# A nanobody against interleukin-1 from Perissodactyla

Target sequence: MCSLPMARYYIIKDADQKSLYLKAGQLLVGDPDSDNCCAEKICILPNRGLDRTKVPIFLGIQGGSRCLACVETGDGPSLQLEDVNIEDLYKGGEEATRFTFFQRSMGSAFRLEAAAWPGWFLCGPAEPQQPVRLTKESEPSPCTEFYFEQSR

Starting nanobody, numbered sequentially along the chain: QVQLQESGGGLVQAGGSLRLSCAASGHTSSIDAMGWFRQAPGKEREFVGAILLISDRTSYADSVKDRFTISRDNAKNTVYLEMNNLKPEDTAVYYCAAEKDYYLITRDFDDYDYWGQGTQVTVSS

Structure prediction before any mutation:
Amino acid sequence: MCSLPMARYYIIKDADQKSLYLKAGQLLVGDPDSDNCCAEKICILPNRGLDRTKVPIFLGIQGGSRCLACVETGDGPSLQLEDVNIEDLYKGGEEATRFTFFQRSMGSAFRLEAAAWPGWFLCGPAEPQQPVRLTKESEPSPCTEFYFEQSR
Amino acid sequence: QVQLQESGGGLVQAGGSLRLSCAASGHTSSIDAMGWFRQAPGKEREFVGAILLISDRTSYADSVKDRFTISRDNAKNTVYLEMNNLKPEDTAVYYCAAEKDYYLITRDFDDYDYWGQGTQVTVSS
């Protein structure tokens, strides 16, 4: 077995400097201090099973023990937090596509497109303390623009 | 293994320009980013800038933004650092560095897997 790369951790913020953070099992966008929380260190590993030119990545929380997933709900895709270890996804699981986002550059920001649902992007709603969700590309919203600050 | 060789260093007057090159050889297909660090006398090695090889996205330290440009030549496996409007505080040994497997630029020198030998840049006032 080849050695596993160490995951890298990022604080992810939107254009208004609001951070991603966890409260009561939900990934929210807002001011973590107002909820007596800390910004979540988002764990990132590449999906080497997909076309590198699309920059496919996995996004983990809680040290990579849970991952963001894009799942069908009948009304379109929904963002879910699943109890899957990010390192297990890296090793090549059959269900990796629902955990994959394409990292799209936009100047100094990034958009995160669901690999399983082309045209759907991670979105941090403008309303305070709301869950991160998926939204269609056609919606005119800066809520899909995120900034990654490297953390240790 | 990957070998990195810098070239293009030298003495230049303040306000002048210089272009550094970094040629990569060996197993370069695993490299995701290449970049530049510098170390002035008595200081720690600091991030200057880097380029993602898959997308050509760049990132720069604030101190060099708008003055330095990173580009590359795919045919030659070479990355360039074009330095303009040089200042005495830019005097340092400049190191080329490369990292693999992450698809993201890092500013932490501990995250880079391969290093060149360094090239001296001296900016006189």

Every structure and outcome here comes from computation, and no affinity has been measured.

## The three binding loops

We begin with two binder edits, Arg57 to Thr in CDR2 and Leu104 to Ile in CDR3. The design is less likely to bind, by the model. Neither it nor the start settles into a reliable pose, so contacts cannot tell us why. The start remains our baseline.

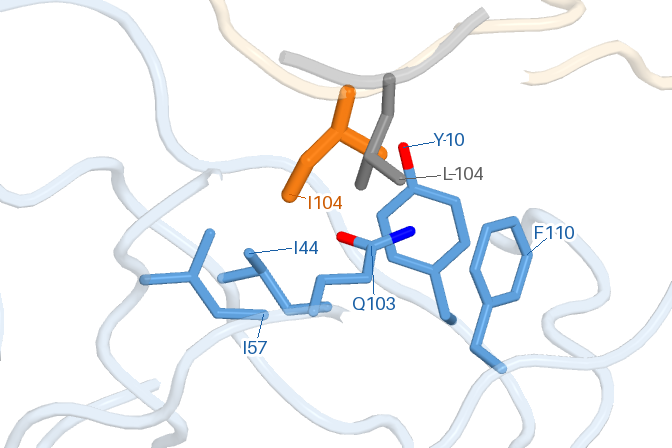
Leu104 to Ile near target Tyr10, Ile44 and Gln103, with the old side chain gray, the new one orange and target residues blue. In every panel, a dashed line is a polar contact in that particular model; the text counts only contacts that most of the models share.

Next come Asp32 to Pro in CDR1, and Tyr102 to Trp, Tyr103 to Phe and Asp110 to Gln in CDR3. Together they are predicted to weaken binding. Two negative charges and two hydroxyls go, but with the placement still uncertain we cannot say which matters.

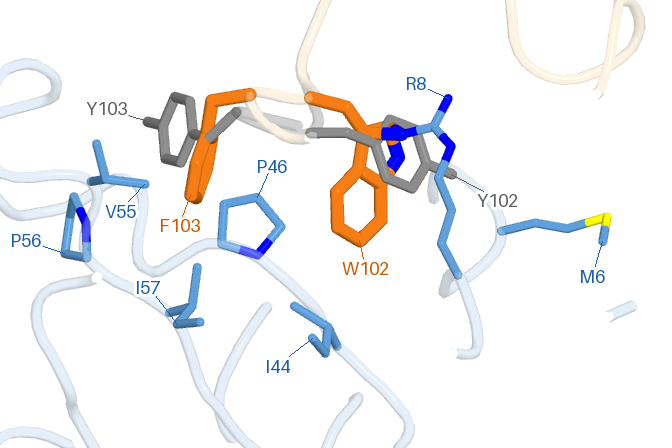
Tyr102 to Trp and Tyr103 to Phe, with target Arg8, Ile44, Pro46 and Val55.

Now each loop gets a smaller side chain: Ser29 to Gly, Ile54 to Ala and Thr106 to Ser. This design is predicted to bind more tightly and becomes the baseline. A credible pose appears, with Gly29 grazing target Arg52, Ala54 resting against the target's helical Arg52 and Thr53, and Ser106 hydrogen-bonding to target Gln150. Less bulk may let the loops approach, though no edit earns the credit alone.

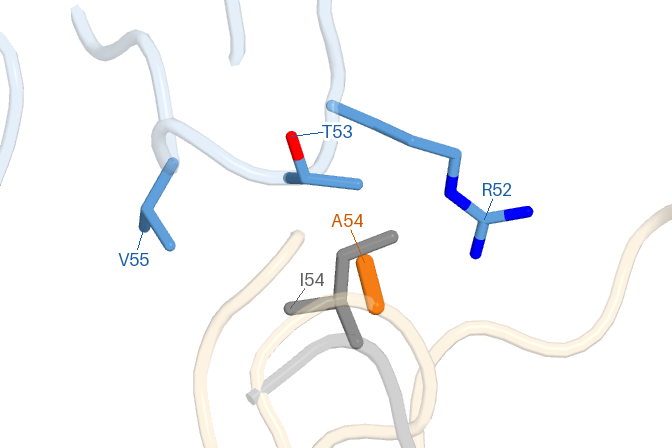
Ile54 to Ala beside target Arg52, Thr53 and Val55.

In CDR1, we try Gly29 to His and Asp32 to Tyr. The pair is expected to reduce affinity, and we leave it behind. Gly29 lay at the edge of target Arg52, and Asp32 formed a salt bridge with it. Two rings add bulk and remove the complementary charge, which may be why the pose becomes uncertain.

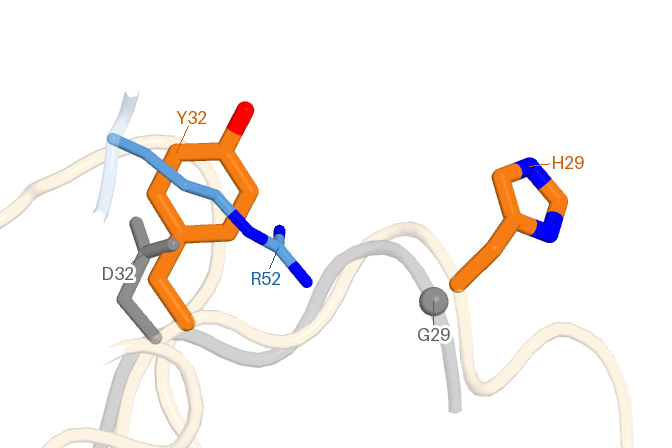
Gly29 to His and Asp32 to Tyr around target Arg52.

## CDR2 and CDR3 along the target's surface

Take Ala54 to Gln, with Glu99 to Tyr and Tyr102 to Phe in CDR3. The design is predicted to bind much more weakly. In the baseline, Ala54 sits against the target's helix, Glu99 pairs with target Arg8, and Tyr102 covers target Pro5 through Arg8, hydrogen-bonding to the backbone of Met6. No dependable pose survives. Crowding at 54 or a lost polar group could be responsible.

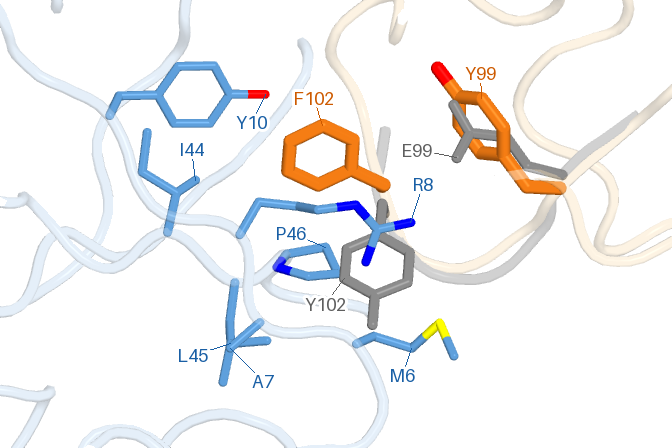
Glu99 to Tyr and Tyr102 to Phe, with target Met6, Arg8 and Ile44.

Arg57 to Leu, Leu104 to Ile and, also in CDR3, Arg107 to Pro come next. They are expected to reduce affinity sharply. Arg57 lay against target Ser105 and Phe110 and hydrogen-bonded to the backbone of target Gly107 and Ser108, bonds that a leucine side chain cannot make. Leu104 touched target Tyr10 and Ile44. Arg107 made a backbone hydrogen bond to target Gln150, which proline might disturb. The model can no longer place the binder securely.

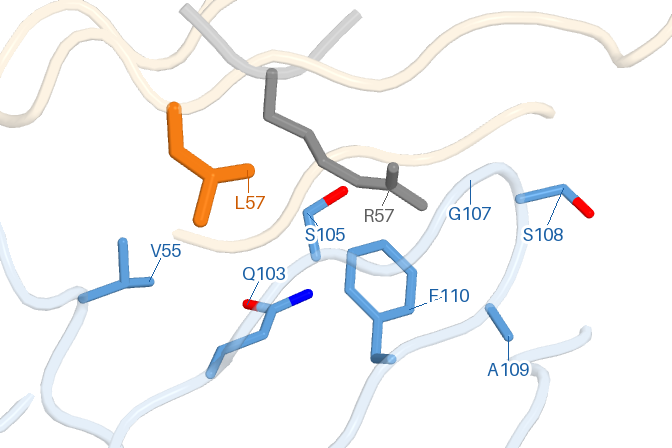
Arg57 to Leu near target Ser105, Gly107, Ser108 and Phe110.

What about Ser55 to Glu in CDR2, with Tyr103 to Met? By the model, this design is far less likely to bind. Ser55 only brushed target Thr53 and Val55, but Tyr103 lay across target Pro46, Arg48, Arg52, Val55 and Pro56. A flexible methionine may replace that broad ring poorly, or glutamate may not fit. Either could account for the loss of a clear pose.

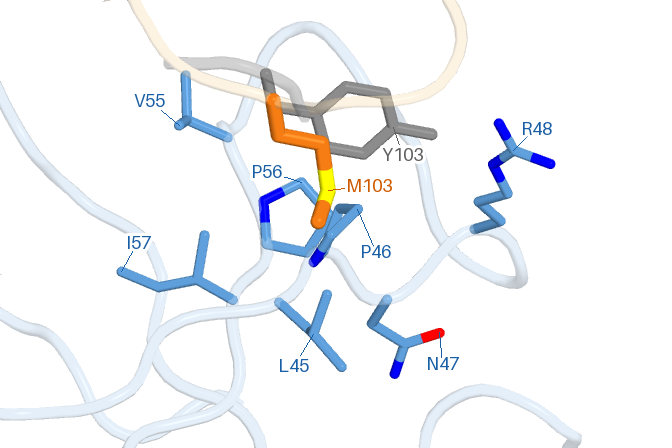
Tyr103 to Met, laid onto the earlier design's pose, with target Pro46, Arg48, Val55 and Pro56.

We turn to Ile31 to Leu in CDR1 and Leu104 to His. These are predicted to weaken binding greatly. Ile31 bonded to target Arg52 through its backbone, which leucine could also do. Histidine, though, brings a polar ring to the largely hydrophobic patch at target Tyr10 and Ile44, making it the likelier reason the pose dissolves.

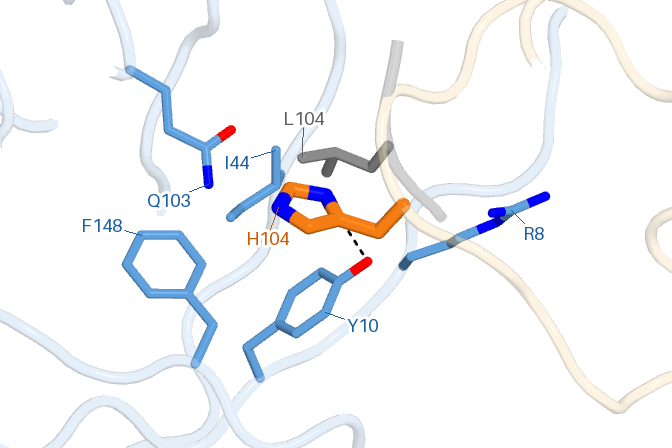
Leu104 to His among target Tyr10, Ile44 and Phe148.

Now consider Ser55 to Ala and Glu99 to Ile. This pair is expected to enhance affinity, and we carry both forward. Ala55 rests on target Thr53, which serine only skimmed, while Ile99 gives up the salt bridge and hardly reaches target Arg8.

The surrounding contacts shift too. Binder Leu52 meets target Val55, Arg57 hydrogen-bonds to target Gln103, and Tyr102 leaves target Met6 to bond with the backbone of target Ile44. Ile31 loses its bond to target Arg52. The new seating apparently outweighs the losses.

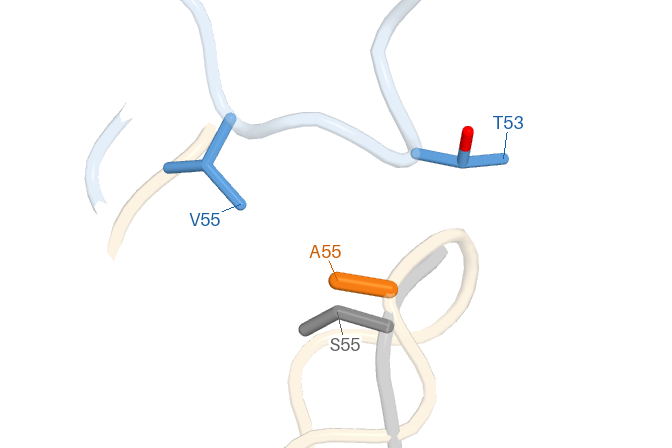
Ser55 to Ala beside target Thr53 and Val55.

On this baseline, we make Leu104 to Ile and Phe109 to Glu, both in CDR3. The design is predicted to bind far more weakly, and has no reliable pose. Leu104 touched target Ile44 and made a backbone hydrogen bond to target Arg8. Phe109 had no lasting target contact, but it might support the loop in a way a charged residue cannot.

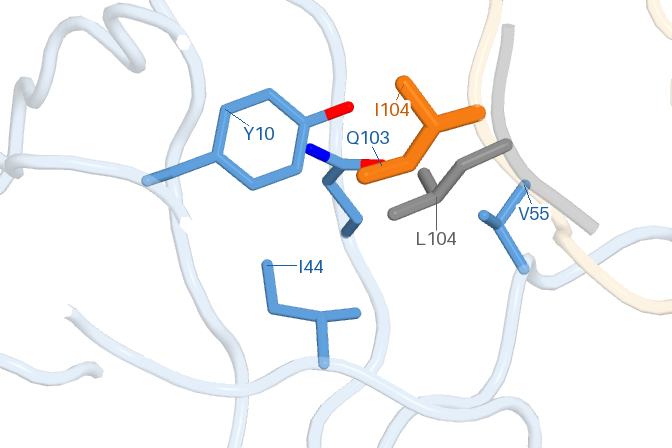
Leu104 to Ile, with target Tyr10, Ile44, Val55 and Gln103.

We revisit Arg57 to Thr with Leu104 to Ile. Here the pair is predicted to weaken binding severely. Besides altering the residue against target Ile44, it removes an arginine that hydrogen-bonds to target Gln103 and Ser105 and leans on target Phe110. Threonine is probably too short for that, and the placement again becomes uncertain.

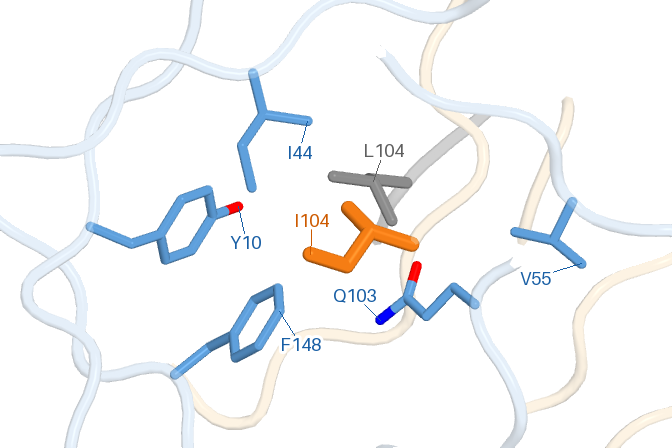
Leu104 to Ile near target Tyr10, Ile44 and Phe148.

## CDR1 and the neighboring loops

Here is a single edit, Ala33 to Ile in CDR1. It is predicted to strengthen binding, and it joins the baseline. Neither side chain keeps any contact with the target, and Leu104 loses its backbone bond to target Arg8, so the contacts do not explain the gain. Better packing within the nanobody is one possibility.

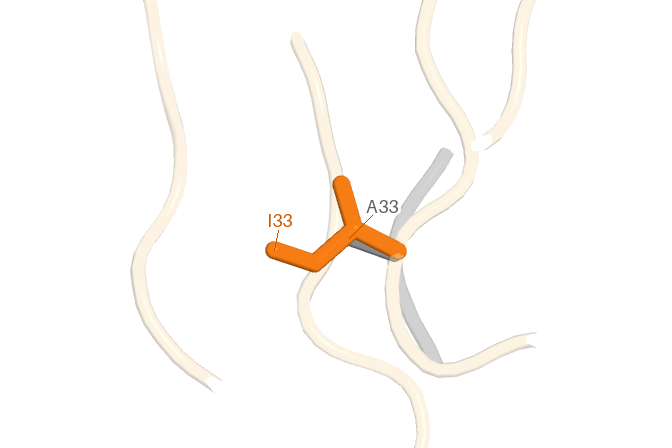
Ala33 to Ile, with no target residue close enough to draw.

Ser30 to Asp, also in CDR1, leaves predicted binding about the same. Serine had no steady partner, and aspartate forms a salt bridge with target Arg48. But binder Asp111 loses its bridge to target Arg152, so the two effects may cancel. The baseline stays.

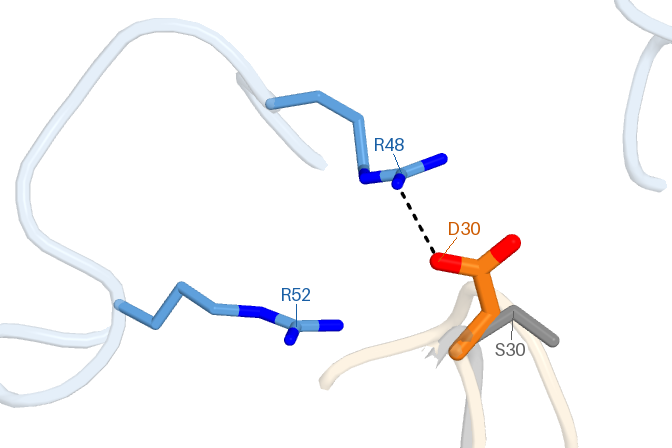
Ser30 to Asp near target Arg48 and Arg52.

Now combine Ser30 to Asp with Leu52 to Ile in CDR2 and Leu104 to Ile. This design is much less likely to bind, by the model. There are new contacts: Asp30 makes a backbone bond to target Arg48, Ile104 adds target Phe148 to Tyr10 and Ile44, and binder Asp32 and Asp113 bridge to target Arg48 and Arg8, respectively.

However, position 52 lets go of target Val55, Arg57 loses its bond to target Gln103 and its packing on Phe110, and Tyr102 loses its bond to target Ile44. Those losses may dominate in this setting, and we keep none of the edits.

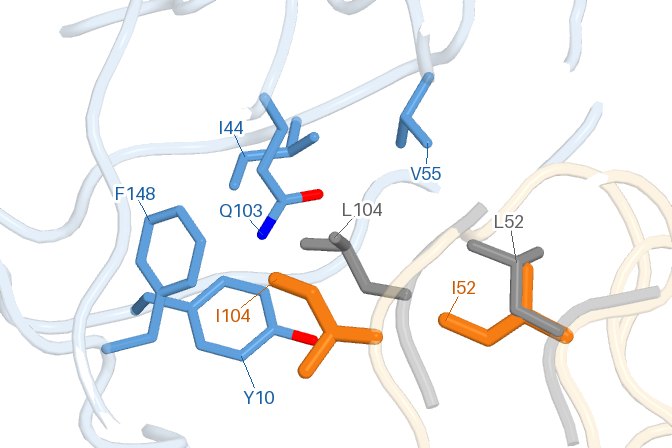
Leu52 to Ile and Leu104 to Ile, with target Tyr10, Ile44, Val55 and Phe148.

## CDR3 and the target's strands

With Arg107 to Tyr, expected affinity is essentially unchanged, so the baseline holds. Arginine just reached target Gln150. Tyrosine hydrogen-bonds to it through the backbone, and binder Asp108 comes to rest on target Arg152. The side chain at 107 seems to contribute little directly.

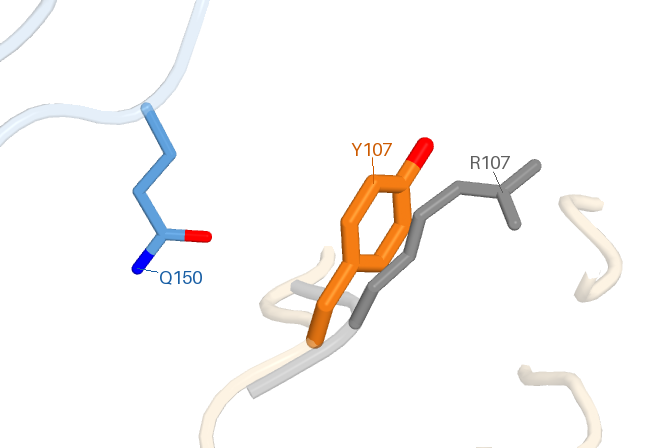
Arg107 to Tyr beside target Gln150.

Next we group Ser30 to Asp, Leu53 to Val in CDR2, Tyr102 to Ser and Leu104 to Ile. The design is predicted to bind more tightly and takes over as baseline. Asp30 gains a salt bridge and a backbone bond to target Arg48, while position 53 stays out of contact. Tyr102 had covered target Arg8 and Ile44 through Pro46, whereas serine only skims target Arg8 and Tyr10. Ile104 again extends to target Phe148.

Elsewhere, Gly29 and Lys100 gain backbone bonds to target Arg52 and Arg8, respectively, and Asp32 bridges to target Arg48. Ser106 loses its bond to target Gln150, and Asp111 its packing on target Arg8. Perhaps a smaller residue at 102 lets CDR3 settle in a way that suits Ile104, but no design isolates that.

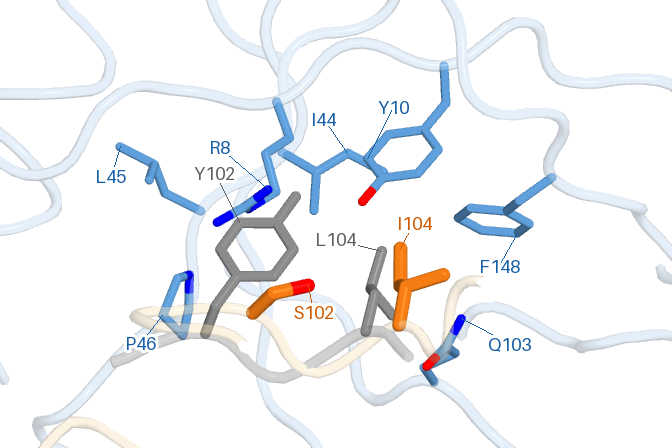
Tyr102 to Ser and Leu104 to Ile, with target Arg8, Tyr10, Ile44 and Phe148.

To that baseline we add Leu52 to Ile and Arg107 to Lys. They are expected to enhance affinity, and both are kept. Position 52 trades target Val55 for a light touch on target Gln103, and neither residue at 107 has a steady partner.

The benefit may be indirect. Binder Arg57 now lies against target Ser105, Asp101 meets target Pro46, and Tyr103 makes a backbone bond to target Gln103. In exchange, the Arg57 and Tyr103 hydrogen bonds to target Gln103 and Arg48, respectively, disappear, as does Ile104's contact with target Ile44.

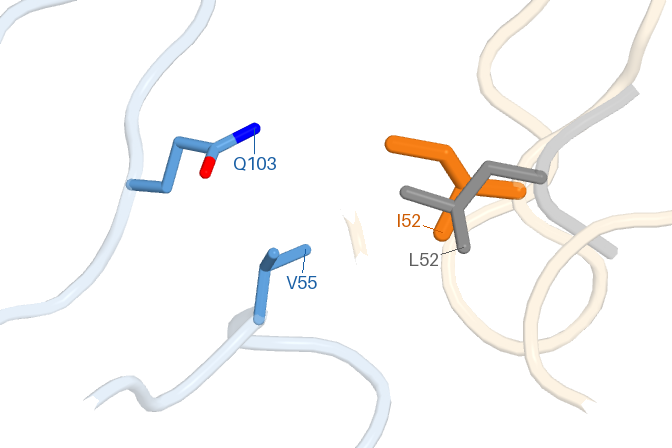
Leu52 to Ile near target Val55 and Gln103.

## The interface as a whole

That design is the best overall. It has a confidently modelled interface and is far more likely to bind than the start, by the model.

Its sequence is: QVQLQESGGGLVQAGGSLRLSCAASGHTGDIDIMGWFRQAPGKEREFVGAIIVAADRTSYADSVKDRFTISRDNAKNTVYLEMNNLKPEDTAVYYCAAIKDSYIISKDFDDYDYWGQGTQVTVSS

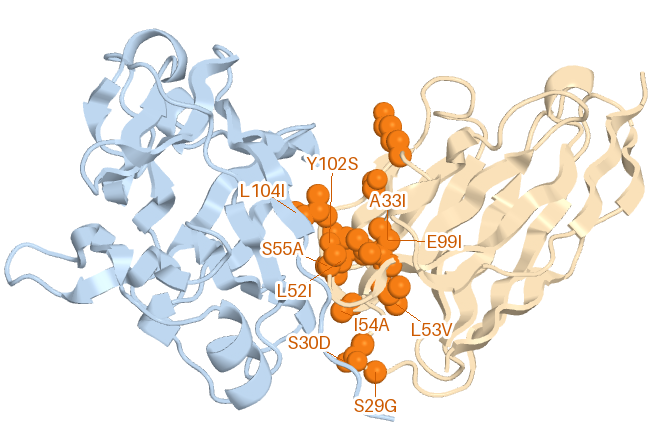
The whole complex, with the target pale blue, the binder pale orange and side chains that differ from the start as orange spheres.

So what does this target want? The predictions favor acidic side chains facing its arginines: binder Asp30, Asp32 and Asp101 at target Arg48, Asp32 also at Arg52, Asp108 at Arg152 and Asp113 at Arg8. An added salt bridge is no guarantee, however, as Asp30 alone shows.

Between those charges, they favor an aromatic residue at binder 103, over target Pro46, Val55, Pro56 and Ile57, and an aliphatic one at 104, against target Tyr10 and Phe148. Isoleucine there appears in an improved design only alongside Ser102 and Val53. Binder Arg57 supplies a long hydrogen-bond donor for target Gln103 and Ser105. Small residues at binder 29, 54 and 55 appear to suit the target's helix, and isoleucine at 33 helps without touching the target.

The predictions argue against bulk beside that helix, replacing binder Arg57 or Asp32, losing the ring at 103, and a polar residue at 104. Each was tried only with other edits, so these cautions remain inferences.